Designing a minibinder against a Piscirickettsiaceae protein

The target is an RdRp catalytic domain-containing protein from Piscirickettsiaceae, or possibly one domain of it.

Target sequence: MNTLKNILAIFSIALLLSACGDDNATSNSDKVFKITGVFGIKLGDKGQGLPSGYINDNKPFDFTPNTAHKNFNSYTISVTPNTHMIYGIKMTSSSDLSKTSCKEQRDEIVKETLATLGDTSALKVSEDGNQWKIREDNQRSIIIDCELALTPKTRQLVMIVSDTSLSKLSYVEWSKHQDDITKPQ

Starting binder: MEVEIILMIDKDWGRIKVEYNLGGAQIYEYHNVSAKDAKKKAEEVVSEIKKKVAKVNNIKESDIKLITLTE

Predicted starting complex, target first:
Amino acid sequence: MNTLKNILAIFSIALLLSACGDDNATSNSDKVFKITGVFGIKLGDKGQGLPSGYINDNKPFDFTPNTAHKNFNSYTISVTPNTHMIYGIKMTSSSDLSKTSCKEQRDEIVKETLATLGDTSALKVSEDGNQWKIREDNQRSIIIDCELALTPKTRQLVMIVSDTSLSKLSYVEWSKHQDDITKPQ
Amino acid sequence: MEVEIILMIDKDWGRIKVEYNLGGAQIYEYHNVSAKDAKKKAEEVVSEIKKKVAKVNNIKESDIKLITLTE
């Protein structure tokens, strides 16, 4: 009798899996990732509603999910500054959870995430220092953790979905931009 | 405009986390460390990150806002 729990898990995690249907992604030559994204956001897609052109103040951008998860109240993306490719998706809870409540919520998110991924034999799933990490080919990862919060003795639930090749591209784009603005004429 | 580094020293769970932006990339670094060594490790990691962040943003290290959470 886990119908309500399964509906929430399927919905949140189905958004992660259903986001991987873009046939225009030419980077799908030999590599198909199980970790595709979350909350209707796909790693490697172009961010929507962002300033045009190069983004100088390239901090994470808020987004509104189509359907919010009960455990999260903040949703952000990180994009490459020139091409606006999404390399990171971060969700956080309120900043005043007890350690116990945060661990319970973390464990629920971990269970939901693993259920949606299905066969994880090709993934590295680990818990280290109370952080859960799901890694794919040293390139994509899901981190689910209870971090320290601003309020003393409280925790914040955090989920980070990321692609390290795209985050390296973000640094490359920045470096090229710095070269372009400092070149003599 | 405001350049920040967020440092979390989690002695209870034996790790530190540093969150910062370097050249348009948002970076989350995690280091497992004993509770005894956590403060010293955090000081070493943040010192190196401040140098990189200051250089990349062409600012003084003193212009970087360090937000520290510790338990």

None of these binders has been made or tested, so all structures and binding effects are predictions.

Does Y28->F improve binding over the parent, the best design so far and here the starting binder?

Prediction: No, it is a regression. On the binder's third strand, Y28 rests against target K90 and I160, while phenylalanine keeps only I160. The swap removes just a hydroxyl, which suggests that a polar tip suits this partly charged surface.

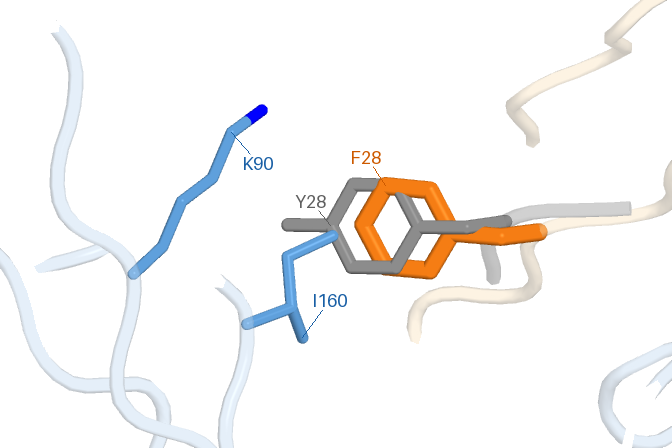
Y28->F near target K90 and I160, with the old side chain gray, the new one orange and target residues blue. The close-ups each come from a single predicted structure, whose polar contacts are dashed; the description keeps to bonds found in a majority of the models.

Would ordering E2->M/R15->A/A25->D give me a better binder?

Prediction: No, a worse one. Binder R15, on the second strand, forms a salt bridge with target D145 and hydrogen bonds to the backbone of G129 and C146. Alanine loses these, and the binder shifts. Loop position 2 and third-strand position 25 only graze the target before and after, so the missing arginine is the likeliest cause, though it is not isolated.

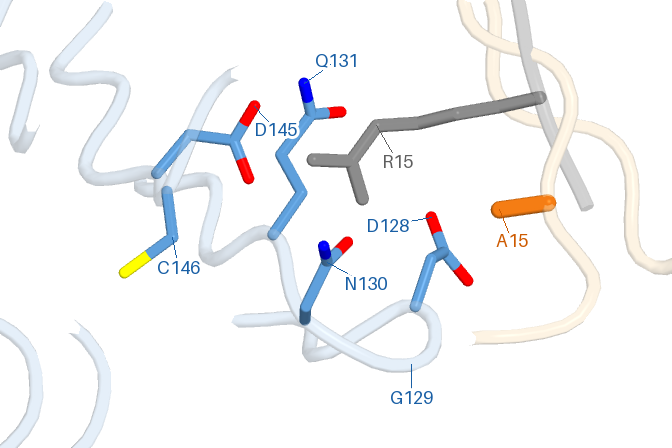
R15->A beside target G129, D145 and C146.

Does V56->G/T70->K/E71->Q make the binder less effective?

Prediction: Yes, less effective. Glycine gives up most of the contact between the binder's helical V56 and target W174, and may loosen the helix. At the binder's tail, glutamine loses E71's salt bridge to target R155, while position 70 only brushes target L148 either way. Either loss could contribute.

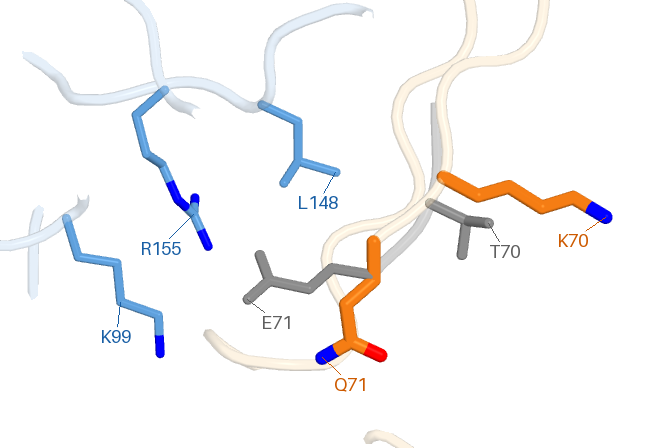
E71->Q and T70->K near target K99, L148 and R155.

Would the V45->I variant outcompete the parent for the target?

Prediction: Plausibly not; they look evenly matched. This position in the binder's helix makes no lasting target contact with either side chain, and the extra methylene appears tolerated. The parent stays.

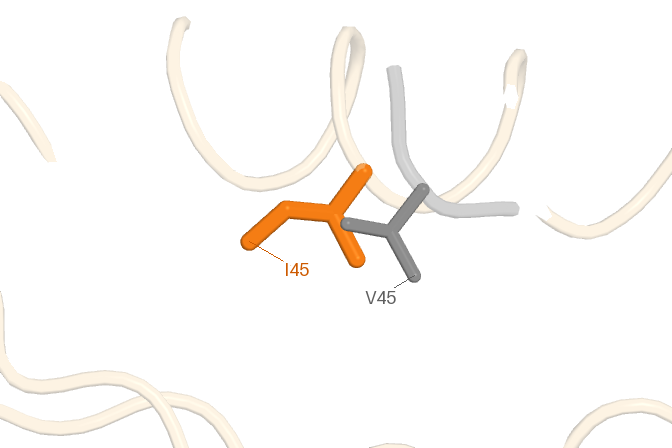
V45->I, with no target residue close enough to draw.

Is D10->T/Y28->L/N32->P predicted to strengthen or weaken binding?

Prediction: To weaken it. On the binder's first strand, threonine keeps D10's contact with target L148 but loses its salt bridge to R155. On the third strand, leucine loses Y28's contacts, and proline drops N32's hydrogen bond to target D128. Proline also fits strands poorly, but no one swap can be blamed.

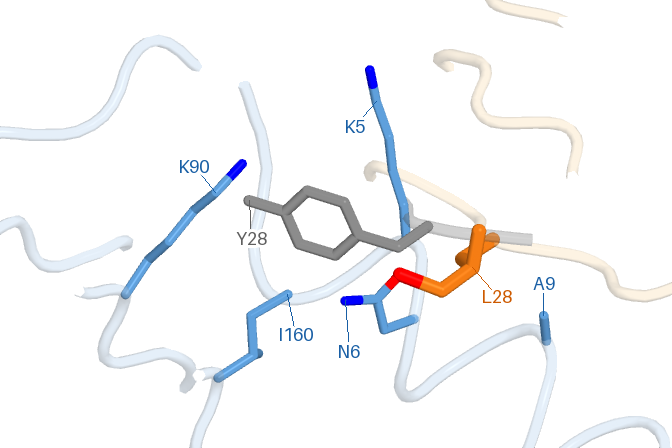
Y28->L with target K90 and I160 among the surrounding residues.

Does the R15->I/K17->I/L22->G variant improve binding?

Prediction: No, it is a large regression. All these swaps lie on the binder's second strand, where R15 pairs with target D145, K17 pairs with target E147, and L22 skims target Y171. The variant has no reliably modelled placement, so its contacts cannot be read. Losing R15's bonds, or destabilizing the strand with glycine, could be responsible.

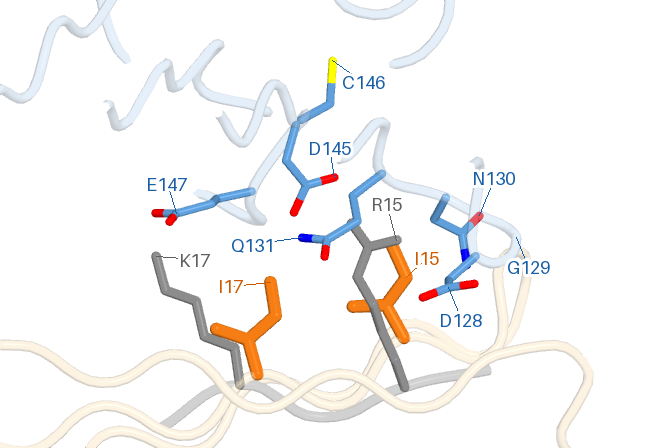
R15->I and K17->I near target D145, C146 and E147.

Would ordering R15->T/E71->A get me a better binder?

Prediction: No, a far worse one. Threonine makes none of binder R15's contacts, and alanine at 71 still meets target L148 but cannot pair with R155. The binder shifts, and its K17 picks up target D145, evidently without making up for the losses.

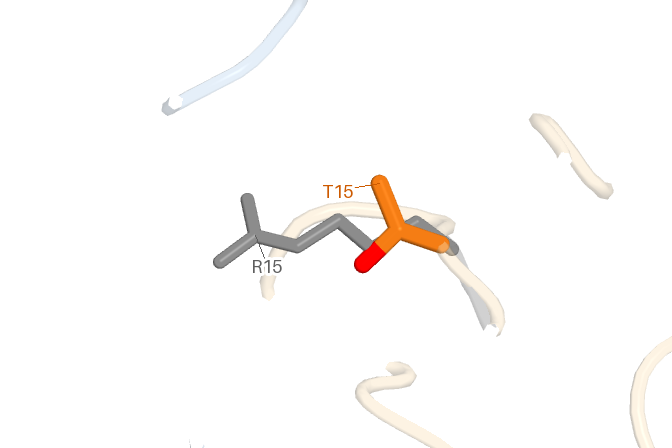
R15->T, with the old binder laid onto the new pose and no target residue close enough to draw.

Does R15->H render the binder less effective?

Prediction: Yes, less effective. Histidine touches and hydrogen bonds to target N130, but loses the D145 salt bridge and the backbone bonds. This lone swap suggests that arginine's reach and positive charge matter, even with target R155 nearby.

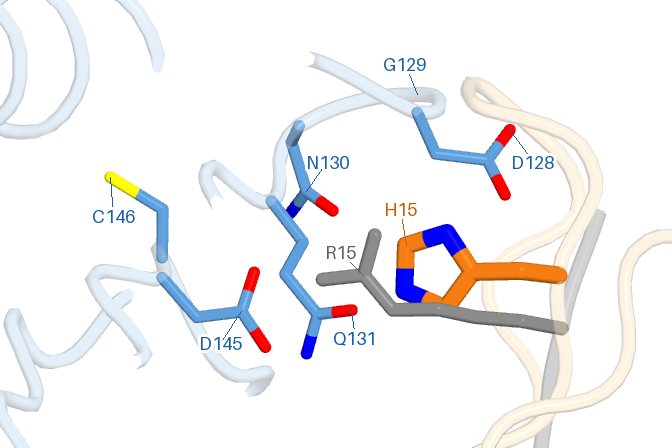
R15->H beside target N130, D145 and C146.

Would I9->K/G24->Q outcompete the parent?

Prediction: No, plausibly it would lose. Position 9, on the binder's first strand, hardly meets target L148 in either form. In a binder loop, G24 bonds through its backbone to target N58 and S170. Glutamine keeps the S170 bond and adds contacts including Y54, P81 and W174, yet binder E19 loses its salt bridge to target K90. That loss, a strained turn or a less stable fold might outweigh the gains.

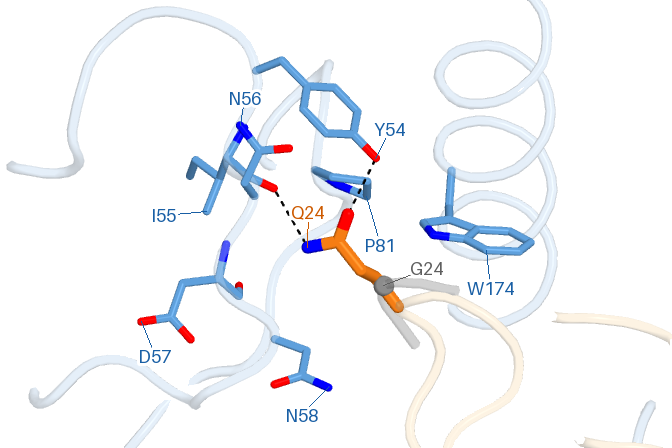
G24->Q among target Y54, I55, N58, P81 and W174.

Is K17->I predicted to strengthen or weaken binding?

Prediction: To strengthen it. Binder K17 forms a salt bridge with target E147 but also sits near the positive K90. Isoleucine only grazes target D145 and E147, while binder Y28 leaves K90, hydrogen bonds to target Q131 and leans on I143. Relieved repulsion and a better seated tyrosine probably outweigh the lost bridge. This variant becomes the parent.

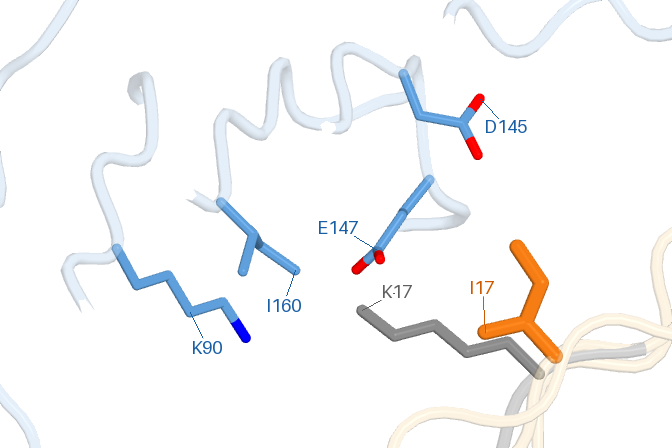
K17->I near target K90, D145, E147 and I160.

Does Y28->F improve binding now that the parent carries I17?

Prediction: No, it is again a regression. Phenylalanine keeps target I160 but loses the Q131 hydrogen bond and the I143 contact. The hydroxyl appears useful in both backgrounds.

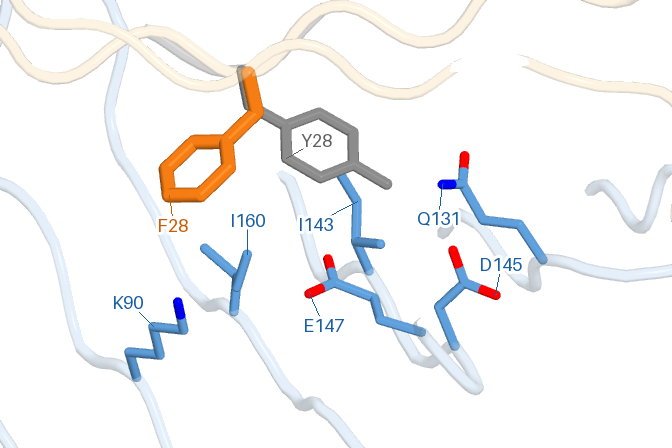
Y28->F near target Q131, I143 and I160.

Would ordering H31->T give me a better binder?

Prediction: No, a worse one. Neither side chain at this third-strand position holds a target contact, and the neighboring binder Y30 even gains one with target D128. The contacts do not explain the result.

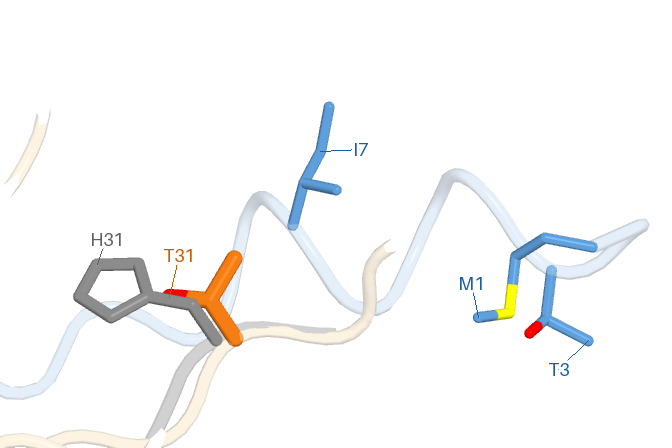
H31->T with target M1, T3 and I7.

Does E19->L/A25->L make the binder less effective?

Prediction: Yes, far less effective. Leucine at 19, on the binder's second strand, removes the salt bridge to target K90. Leucine at 25 presses against target Y87 and S167, which alanine only skims. The binder shifts, its Q26 loses a backbone bond to Y87, and its Y28 loses Q131 and I143. The missing charge, crowding at 25 or both may be the cause.

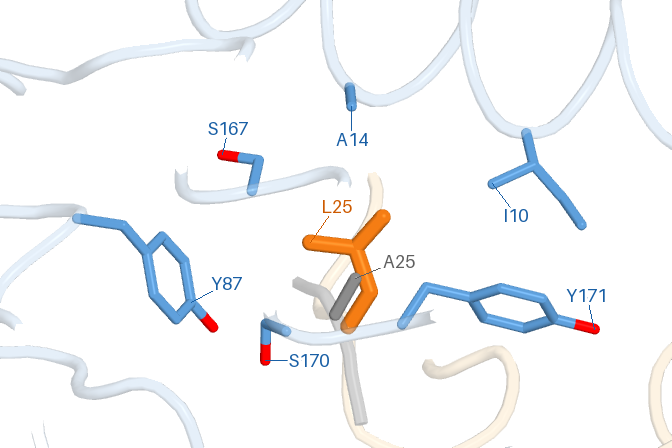
A25->L near target Y87, S167, S170 and Y171.

Would M8->Q/A25->V outcompete the parent?

Prediction: Yes, plausibly it would. On the binder's first strand, M8 simply lies against target E147. Glutamine keeps that contact, adds L148, and hydrogen bonds to E147 and the L148 backbone. Valine at 25 nestles against target Y87, S170 and Y171, and its compact, branched shape suits a strand. Either swap may help, and both pass into the new parent.

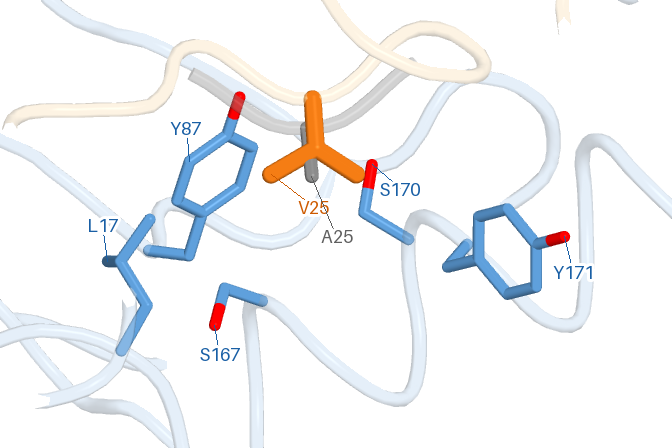
A25->V near target L17, Y87, S170 and Y171.

Is L22->Y/V45->I/T70->K predicted to strengthen or weaken binding?

Prediction: To strengthen it. Binder position 22 trades target I10 for I13, another hydrophobic partner. On the fourth strand, K70 lies along target L148, A149 and L150, probably using its long carbon chain, where threonine only grazed L148. The binder shifts, and its L69 leaves that patch. I45 still makes no target contact and was neutral alone, so the gain more likely comes from the other swaps. All are kept.

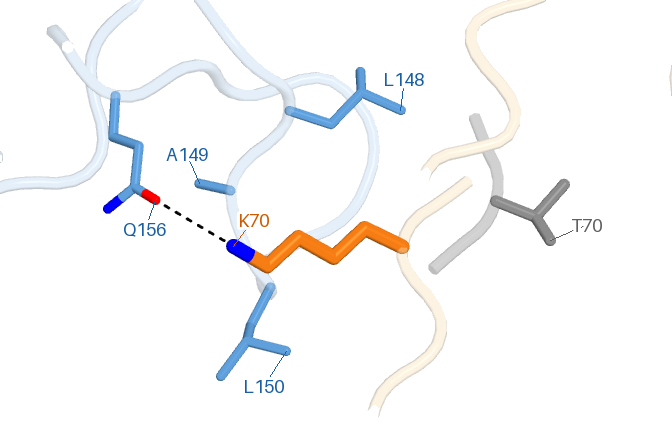
T70->K near target L148, A149 and L150, with the old binder laid onto the new pose.

The best design overall carries M8->Q/K17->I/L22->Y/A25->V/V45->I/T70->K and is predicted to bind far better than the start, with a confidently modelled interface.

Final binder: MEVEIILQIDKDWGRIIVEYNYGGVQIYEYHNVSAKDAKKKAEEIVSEIKKKVAKVNNIKESDIKLITLKE

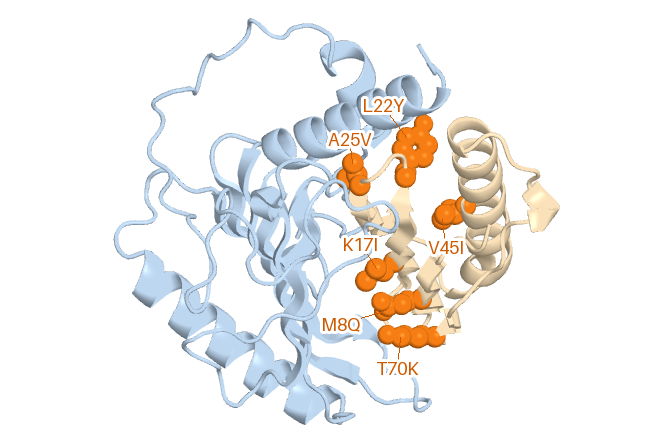
The final complex, with the target pale blue, the binder pale orange and side chains that differ from the start as orange spheres.

What does this target want from a binder?

The predictions favor well-placed charges on the binder's strands and loops: arginine at 15 for target D145 and the C146 backbone, aspartates at 10 and 12 for target R155 and K99, and glutamate at 19 for target K90. Binder W13, never varied, lies against target K99, K103 and their neighbors. Single swaps support arginine at 15, tyrosine at 28 and uncharged isoleucine at 17.

With support only from combined swaps, the predictions also favor hydrogen-bonding glutamine at 8, aromatic tyrosine at 22, compact valine at 25 and a long side chain at 70, while keeping glycine at 24 and valine at 56. They argue against shortening R15, stripping Y28's hydroxyl, placing lysine at 17 near target K90 or putting threonine at 31, and more tentatively against leucine at 19 or 25 and glycine or proline in the strands.